# A nanobody against the cyclin-dependent kinases regulatory subunit

A glutamate on a loop, with a proline beside it, marks this site on the cyclin-dependent kinases regulatory subunit. Nearby strands present histidine, tyrosine and aliphatic side chains. Every structure and binding outcome described here comes from computation rather than experiment.

Target sequence: MPSQQIQYSEKYYDDTYEYRHVILPPDIAKLLPKNRLLSEAEWRGLGVQQSRGWVHYAIHRPEPNILLFRRPKQTDTQQTQNNIVSKQQQSQEQRPVDVLP

Starting nanobody: QVQLQESGGGLVQAGGSLRLSCAASGTILKDYKVGWYRQAPGKERELVAGILPLGIKNYADSVKSRFTISRDNAKNTVYLQMNSLKPEDTAVYYCAAQRLSNLNYRYWGQGTQVTVSS

This is the structural model for those sequences.
Amino acid sequence: MPSQQIQYSEKYYDDTYEYRHVILPPDIAKLLPKNRLLSEAEWRGLGVQQSRGWVHYAIHRPEPNILLFRRPKQTDTQQTQNNIVSKQQQSQEQRPVDVLP
Amino acid sequence: QVQLQESGGGLVQAGGSLRLSCAASGTILKDYKVGWYRQAPGKERELVAGILPLGIKNYADSVKSRFTISRDNAKNTVYLQMNSLKPEDTAVYYCAAQRLSNLNYRYWGQGTQVTVSS
């Protein structure tokens, strides 16, 4: 049986984007709409915890429990700015730091 | 039952080229993450190149621009084209495959020896 918690792949890259995919356990995967990409609010609502900028960009039909994410490659300056914004939101909302970059 | 078979290894002089093949049975590789790994004597196995179901490719820095991974879905085969070979590329090369639902590679070939002489 697959894990009962959300699993996160390592990041992988091409010339333009960084990528990650997320493996949803069965109890969460059954909540997915069929053949539709999710907004940020929707996948955060499922419990996916990752930094800003990730876009659910494609459906992997052989394994519908997989969410495919990408975002433009970030410089060190962009990463620092994203971390600062997340800390400001975390301070106001008492949320933990993002689990994965 | 998924089985992977590497071929195309051999002895080649530095500067030469080889193409490795990873043919699969028991599954369709286009839906898999497929990686080429290598292991030299006394060293840990290292990723050389990978290809994902939507065609995203990644390479180790040491082989970037010299090696090219590709997939032929009609032949259910993944290739590693190795150009400008160097003696440090000498290793046993392994093909590995995994569905995206699993984080670790589940299927491994038996390996093919590549020896690059100076």

Numbering is sequential along each chain and follows no antibody scheme. Each variant is compared with the baseline, the best design so far.

## CDR3 and the glutamate loop

Problem: Rate Leu100→Asn, in the binder's CDR3, as positive, negative or null for predicted affinity.

Solution: Strongly negative, most likely. Leu100 rests against target His21, His60 and Ile66, while its backbone hydrogen-bonds to target His21 and Glu63. With asparagine, no reliable binding arrangement emerges. The side chains are similar in size, which suggests that a polar amide is poorly suited to this patch. Leucine stays.

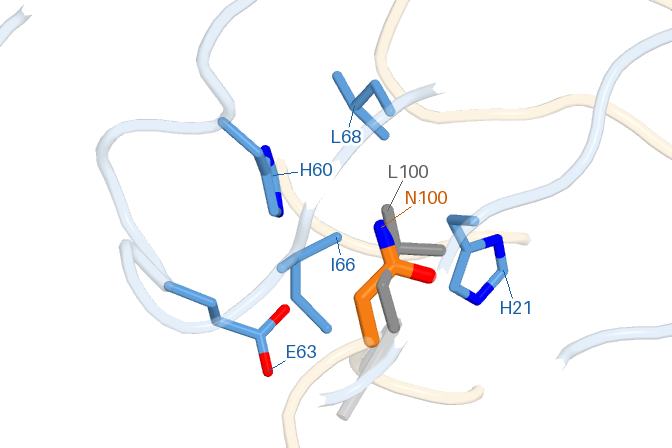
Leu100→Asn laid onto the baseline pose, with the old side chain gray, the new one orange, and target His21, His60, Glu63, Ile66 and Leu68 blue. These views use one predicted model apiece and draw its polar contacts as dashes; the text follows the consensus of the predictions, so the two can differ.

Problem: Is Arg99→His, next door in CDR3, predicted to strengthen or weaken binding?

Solution: Predicted to weaken it greatly. Arg99 forms a salt bridge with target Glu63, whereas the shorter, mostly neutral histidine offers only a hydrogen bond. The binder shifts, and its Leu100 and Ser101 lose their backbone hydrogen bonds to that glutamate. Charge and reach probably both matter, and arginine stays.

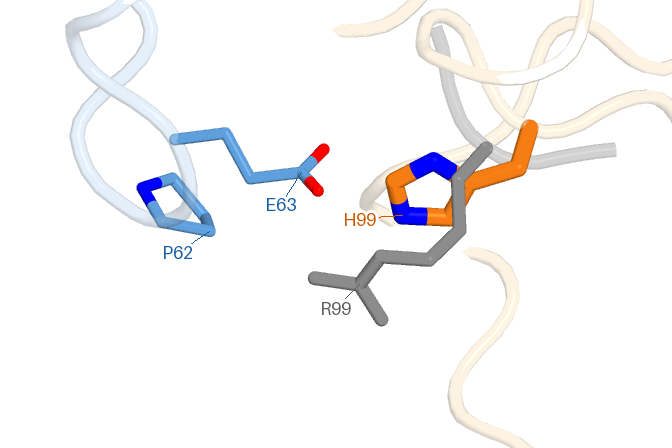
Arg99→His beside target Pro62 and Glu63.

Problem: What is your verdict on Leu103→Phe in CDR3: a help, a hindrance or neither?

Solution: A predicted hindrance. Leu103 touches target Gln7, Ser9 and Ile23. Phenylalanine loses the glutamine contact, and binder Ser101 loses its hydrogen bond to target Asn65. A broad, flat ring may fit here less well than the branched leucine, which is retained.

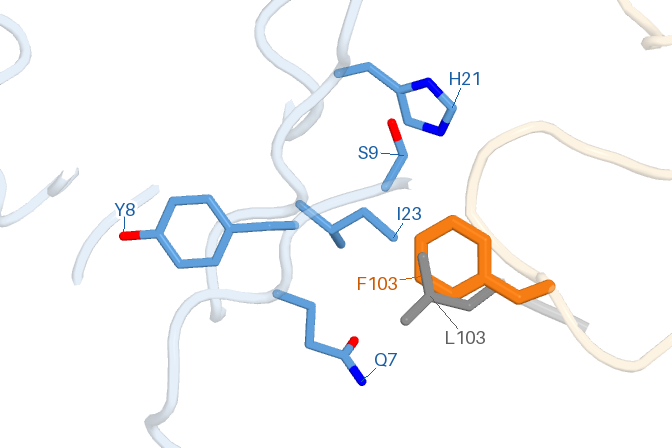
Leu103→Phe with target Gln7, Tyr8, Ser9, His21 and Ile23.

Problem: Rate Tyr105→Phe in CDR3 as positive, negative or null for predicted affinity.

Solution: Positive, most likely. Neither ring touches the target consistently. Removing the hydroxyl shifts the pose, and binder Ser101 loses its backbone hydrogen bond to target Glu63 and its bond to target Asn65. These contacts do not explain the gain. Phe105 joins the baseline.

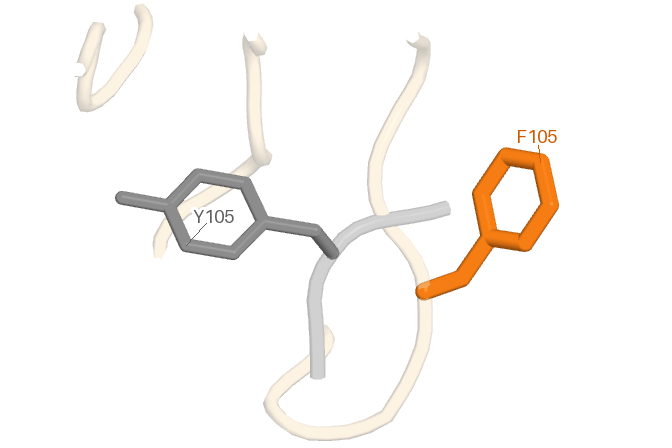
Tyr105→Phe, with no target residue close enough to draw.

## CDR1, CDR2 and their partners

Problem: Is Asp31→Glu in CDR1 predicted to strengthen or weaken binding?

Solution: Neither; predicted binding stays about the same. Both acids lie against target Pro62, so the extra methylene preserves the charge and finds no new partner. The baseline keeps Asp31.

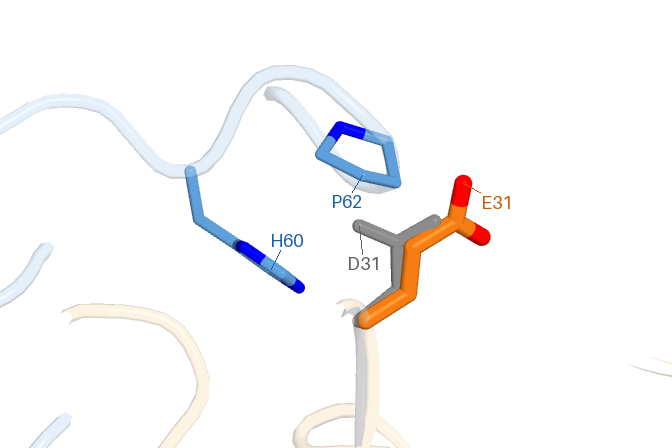
Asp31→Glu near target His60 and Pro62, with the old binder laid onto the new pose.

Problem: Would you call Ile56→Leu in CDR2 a help, a hindrance or neither?

Solution: A hindrance to modelled binding. Ile56 nestles against target Tyr12 and Tyr19. Leucine keeps these neighbours and also reaches target Asp14, but an added contact need not be favorable. Isoleucine, branched closer to the backbone, may fit the rings better, and it stays.

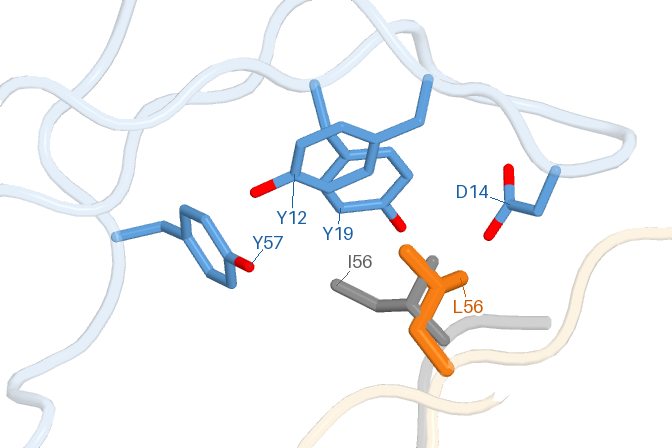
Ile56→Leu with target Tyr12, Asp14, Tyr19 and Tyr57.

## CDR3 across the strands

Problem: Rate the CDR3 combination Leu100→Gly/Ser101→Asn/Leu103→Ile as positive, negative or null for predicted affinity.

Solution: Strongly negative, most likely. In the baseline, Leu100 covers target His21, His60 and Ile66, Ser101 hydrogen-bonds to target Glu63, and Leu103 meets target Ser9 and Ile23. The variant cannot be placed reliably and is dropped. Losing the Leu100 side chain is a plausible cause, but the substitutions are not tested separately.

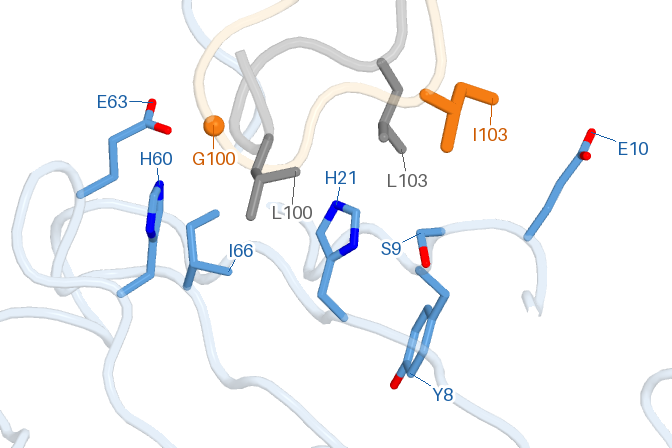
Leu100→Gly/Leu103→Ile laid onto the baseline pose, near target Ser9, His21, His60, Glu63 and Ile66.

## Along CDR2

Problem: Is Asn58→Thr in CDR2 predicted to strengthen or weaken binding?

Solution: Predicted to strengthen it. Asn58 grazes target Tyr12 and Tyr13, and threonine brushes only the latter. Binder Lys64 also approaches target Lys73, a pairing of like charges, so the contacts offer no clear reason for the improvement. Thr58 enters the baseline.

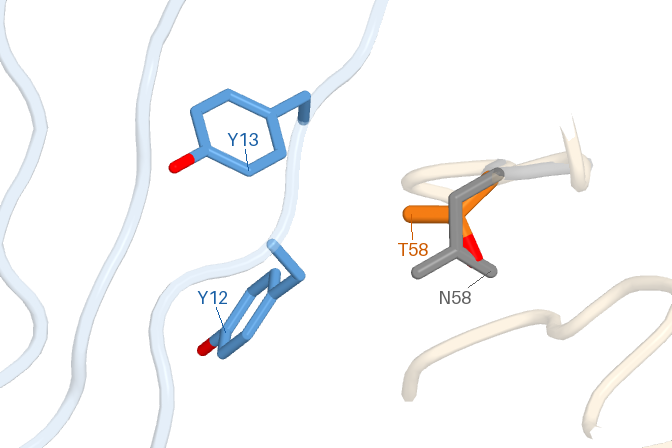
Asn58→Thr beside target Tyr12 and Tyr13.

Problem: What is your verdict on Pro53→Arg in CDR2: a help, a hindrance or neither?

Solution: A large predicted hindrance. Pro53 sits against target His60, and with arginine no dependable complex is found. A compact ring that restrains the backbone probably suits this spot better than a long, charged chain. Proline stays.

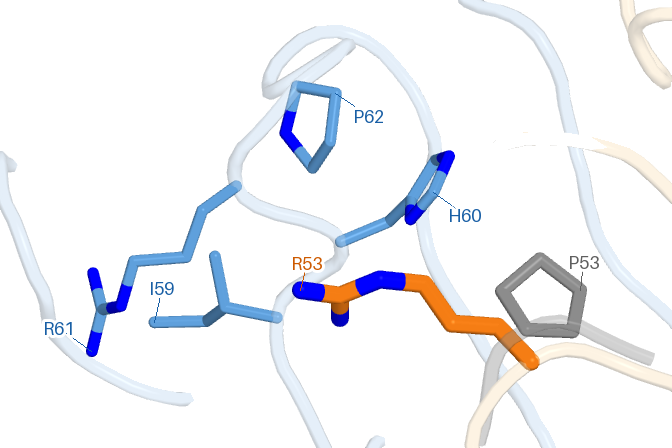
Pro53→Arg laid onto the baseline pose, with target Ile59, His60, Arg61 and Pro62.

## Around the target's histidines and glutamate

Problem: Rate Arg99→Asn in CDR3 as positive, negative or null for predicted affinity.

Solution: Strongly negative, most likely. In this baseline's model, Arg99 only skims target Glu63, as does asparagine. Elsewhere, binder Ile56 loses contact with target Tyr12. The local contacts reveal little, but opposite charges attract even without close contact, and asparagine may forfeit that benefit. Arginine stays.

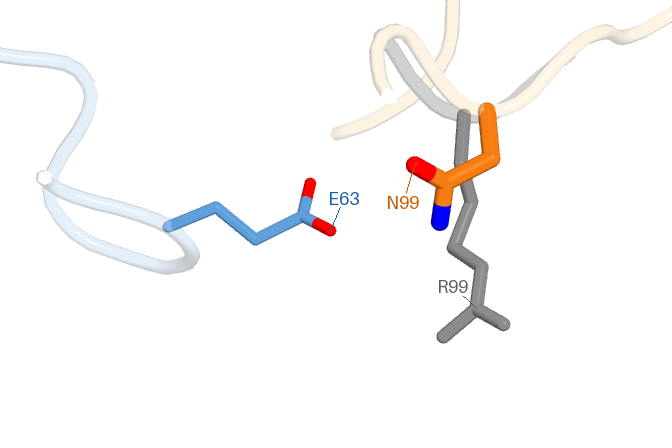
Arg99→Asn near target Glu63.

Problem: Is Leu100→Pro in CDR3 predicted to strengthen or weaken binding?

Solution: Predicted to weaken it. Proline keeps the contact and backbone hydrogen bond with target His21, but loses target His60 and the backbone bond to target Glu63. Its short reach and missing backbone NH may be responsible. Binder Ile56 also leaves target Tyr12. New contacts, from binder Ser101 to target Ile66 and a salt bridge from binder Arg106 to target Asp98, do not compensate. Leucine stays.

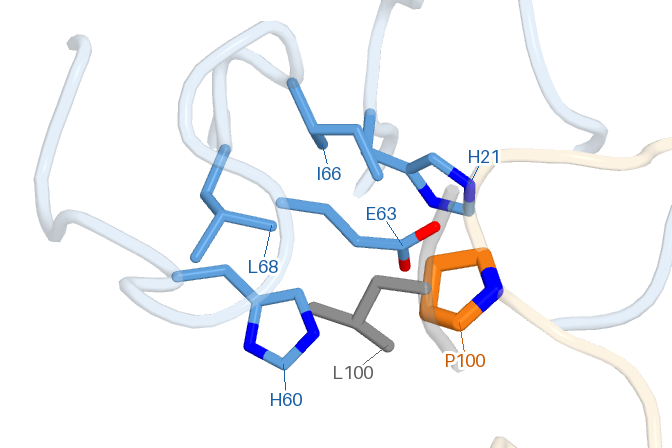
Leu100→Pro with target His21, His60, Glu63, Ile66 and Leu68.

Problem: Is Pro53→Ser/Asn102→Arg/Leu103→Pro, spanning CDR2 and CDR3, a help, a hindrance or neither?

Solution: A large hindrance to computed binding. Ser53 replaces proline's packing with a hydrogen bond to target His60. Arg102 loses asparagine's faint touch on target Ile23, while Pro103 keeps that residue but loses target Ser9. The pose moves, and despite some new contacts, binder Leu100 loses its backbone bond to target His21. No single substitution can be blamed, and none is kept.

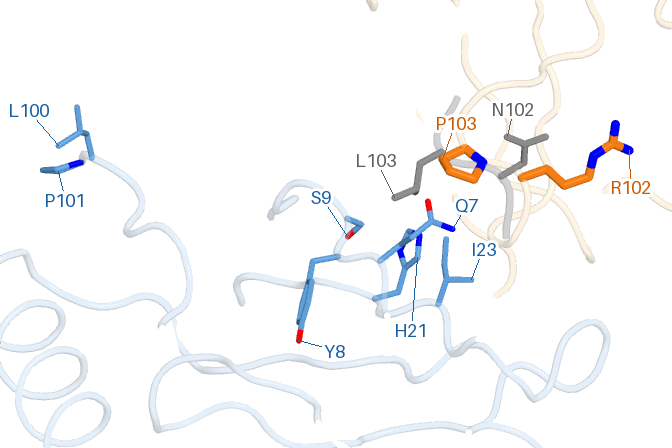
Asn102→Arg/Leu103→Pro near target Gln7, Ser9, His21 and Ile23.

Problem: Rate Arg99→Gly in CDR3 as positive, negative or null for predicted affinity.

Solution: Negative, most likely. Glycine gives up arginine's light contact with target Glu63, and binder Ile56 again parts from target Tyr12. This fits a preference for positive charge, though the contacts do not show why glycine costs less than asparagine. The baseline is unchanged.

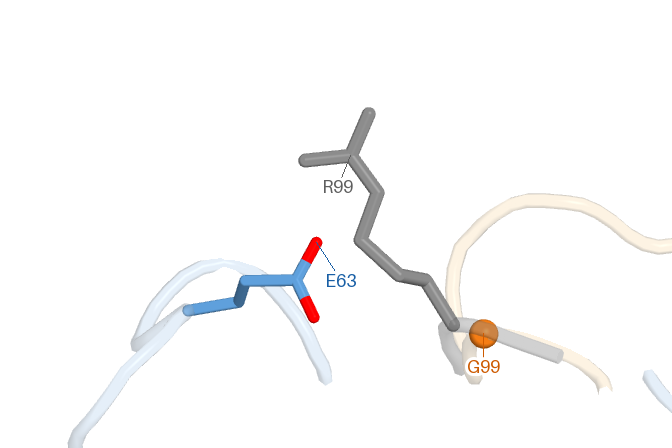
Arg99→Gly near target Glu63.

## The rim of the interface

Problem: Is Asn104→Ser in CDR3 predicted to strengthen or weaken binding?

Solution: Neither; predicted binding is about the same. Asn104 just brushes target Gln7, and serine has no lasting partner, so that contact seems dispensable. Binder Lys64 moves away from target Lys73 without evident benefit. Asparagine stays.

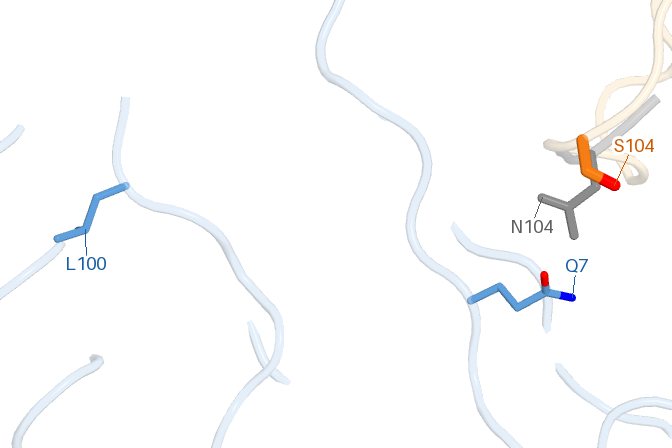
Asn104→Ser with the target's Gln7 and Leu100.

Problem: Could you give a verdict on Arg106→Tyr in CDR3: a help, a hindrance or neither?

Solution: Neither, really, as predicted. Neither side chain engages the target steadily, which probably explains why exchanging a charge for an aromatic ring matters so little. Arg106 remains.

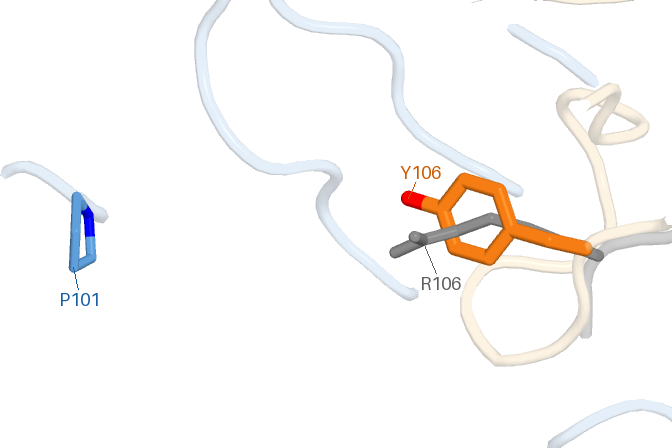
Arg106→Tyr near target Pro101.

Problem: Rate Thr58→Gly in CDR2 as positive, negative or null for predicted affinity.

Solution: Negative, most likely. Both residues graze target Tyr13, and glycine also brushes the target's own Leu100. The pose shifts: binder Ile56 trades target Tyr12 for target Asp14 and Tyr57, and binder Leu47 meets target Val99. Threonine may help hold CDR2 in shape where glycine loosens it. Thr58 stays.

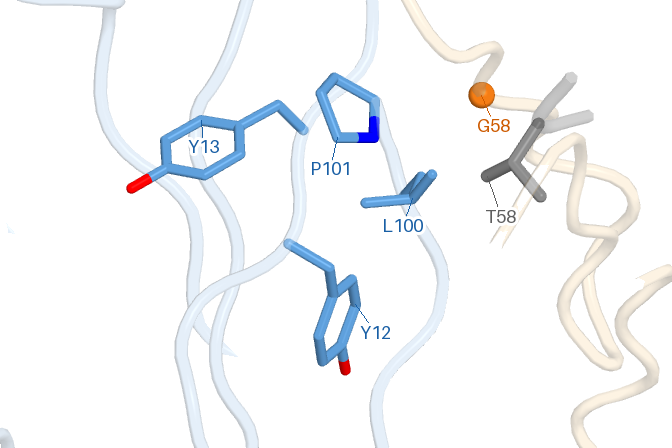
Thr58→Gly with the target's Tyr12, Tyr13, Leu100 and Pro101.

## CDR1 with the neighbouring loops

Problem: Is Asp31→Tyr/Lys33→His/Leu52→Tyr, spanning CDR1 and CDR2, predicted to strengthen or weaken binding?

Solution: Predicted to strengthen it. Tyr31 takes over aspartate's contact with target Pro62, and Tyr52 takes over leucine's with target Tyr12. His33 loses lysine's slight touch on target Pro101, and binder Lys64 separates from target Lys73. Aromatic rings often sit well against proline and tyrosine, which may contribute, but the credit belongs to the combination. All three substitutions enter the baseline.

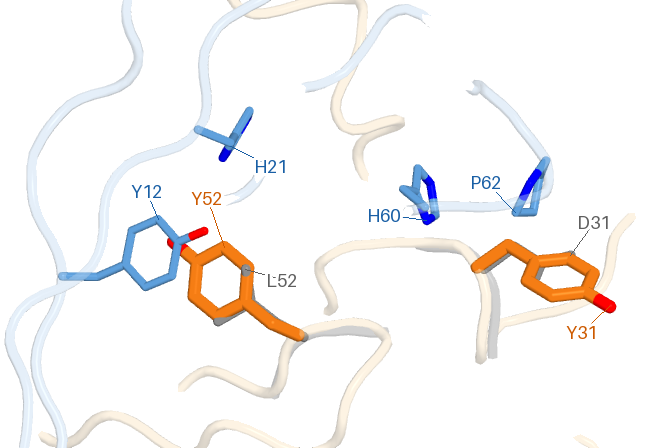
Asp31→Tyr/Leu52→Tyr with target Tyr12, His21, His60 and Pro62.

Problem: What is your verdict on Tyr31→Arg/Arg99→Ser/Leu100→Glu, in CDR1 and CDR3: a help, a hindrance or neither?

Solution: A large predicted hindrance. The variant removes the ring against target Pro62, the salt bridge to target Glu63 and the leucine over target His21, His60 and Ile66. No trustworthy pose results. Introducing an acid near the target's glutamate while removing arginine is plausibly unfavorable, though the individual effects are unresolved. The baseline stands.

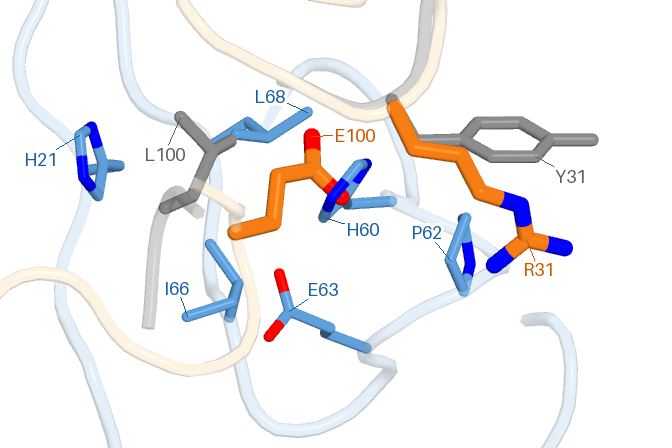
Tyr31→Arg/Leu100→Glu laid onto the baseline pose, near target His21, His60, Pro62, Glu63 and Ile66.

## The whole interface

The best design carries Asp31→Tyr/Lys33→His/Leu52→Tyr/Asn58→Thr/Tyr105→Phe. It is predicted to bind far better than the starting nanobody, and its interface is modelled with confidence.

Final nanobody: QVQLQESGGGLVQAGGSLRLSCAASGTILKYYHVGWYRQAPGKERELVAGIYPLGIKTYADSVKSRFTISRDNAKNTVYLQMNSLKPEDTAVYYCAAQRLSNLNFRYWGQGTQVTVSS

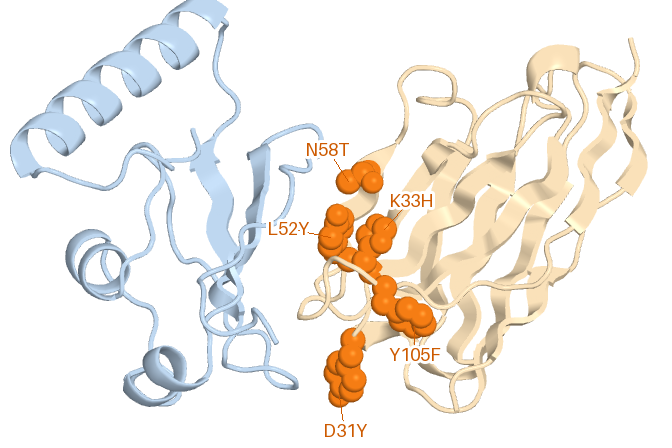
The final complex, with the target pale blue, the binder pale orange and side chains that differ from the start as orange spheres.

In the binder's CDR3, the predictions favor leucine at 100, covering target His21, His60 and Ile66, and a long, positive arginine at 99 facing target Glu63. Binder Ser101 hydrogen-bonds to the same glutamate, although it is never varied alone. At 103, leucine is preferred to phenylalanine against target Ser9 and Ile23.

In CDR2, they favor compact proline at 53 against target His60 and isoleucine at 56 against target Tyr12 and Tyr19. Binder tyrosines at 31 and 52, meeting target Pro62 and Tyr12, are supported only as a set with binder His33. The binder's Thr58 and Phe105 are favored despite little or no direct contact, while its positions 104 and 106 tolerate the substitutions tried.

The predictions argue against removing the binder's charge at 99, putting a polar residue or proline at 100, placing a long, charged chain at 53, or using glycine at 58. Even a conservative hydrophobic exchange at 56 or 103 can lower predicted affinity.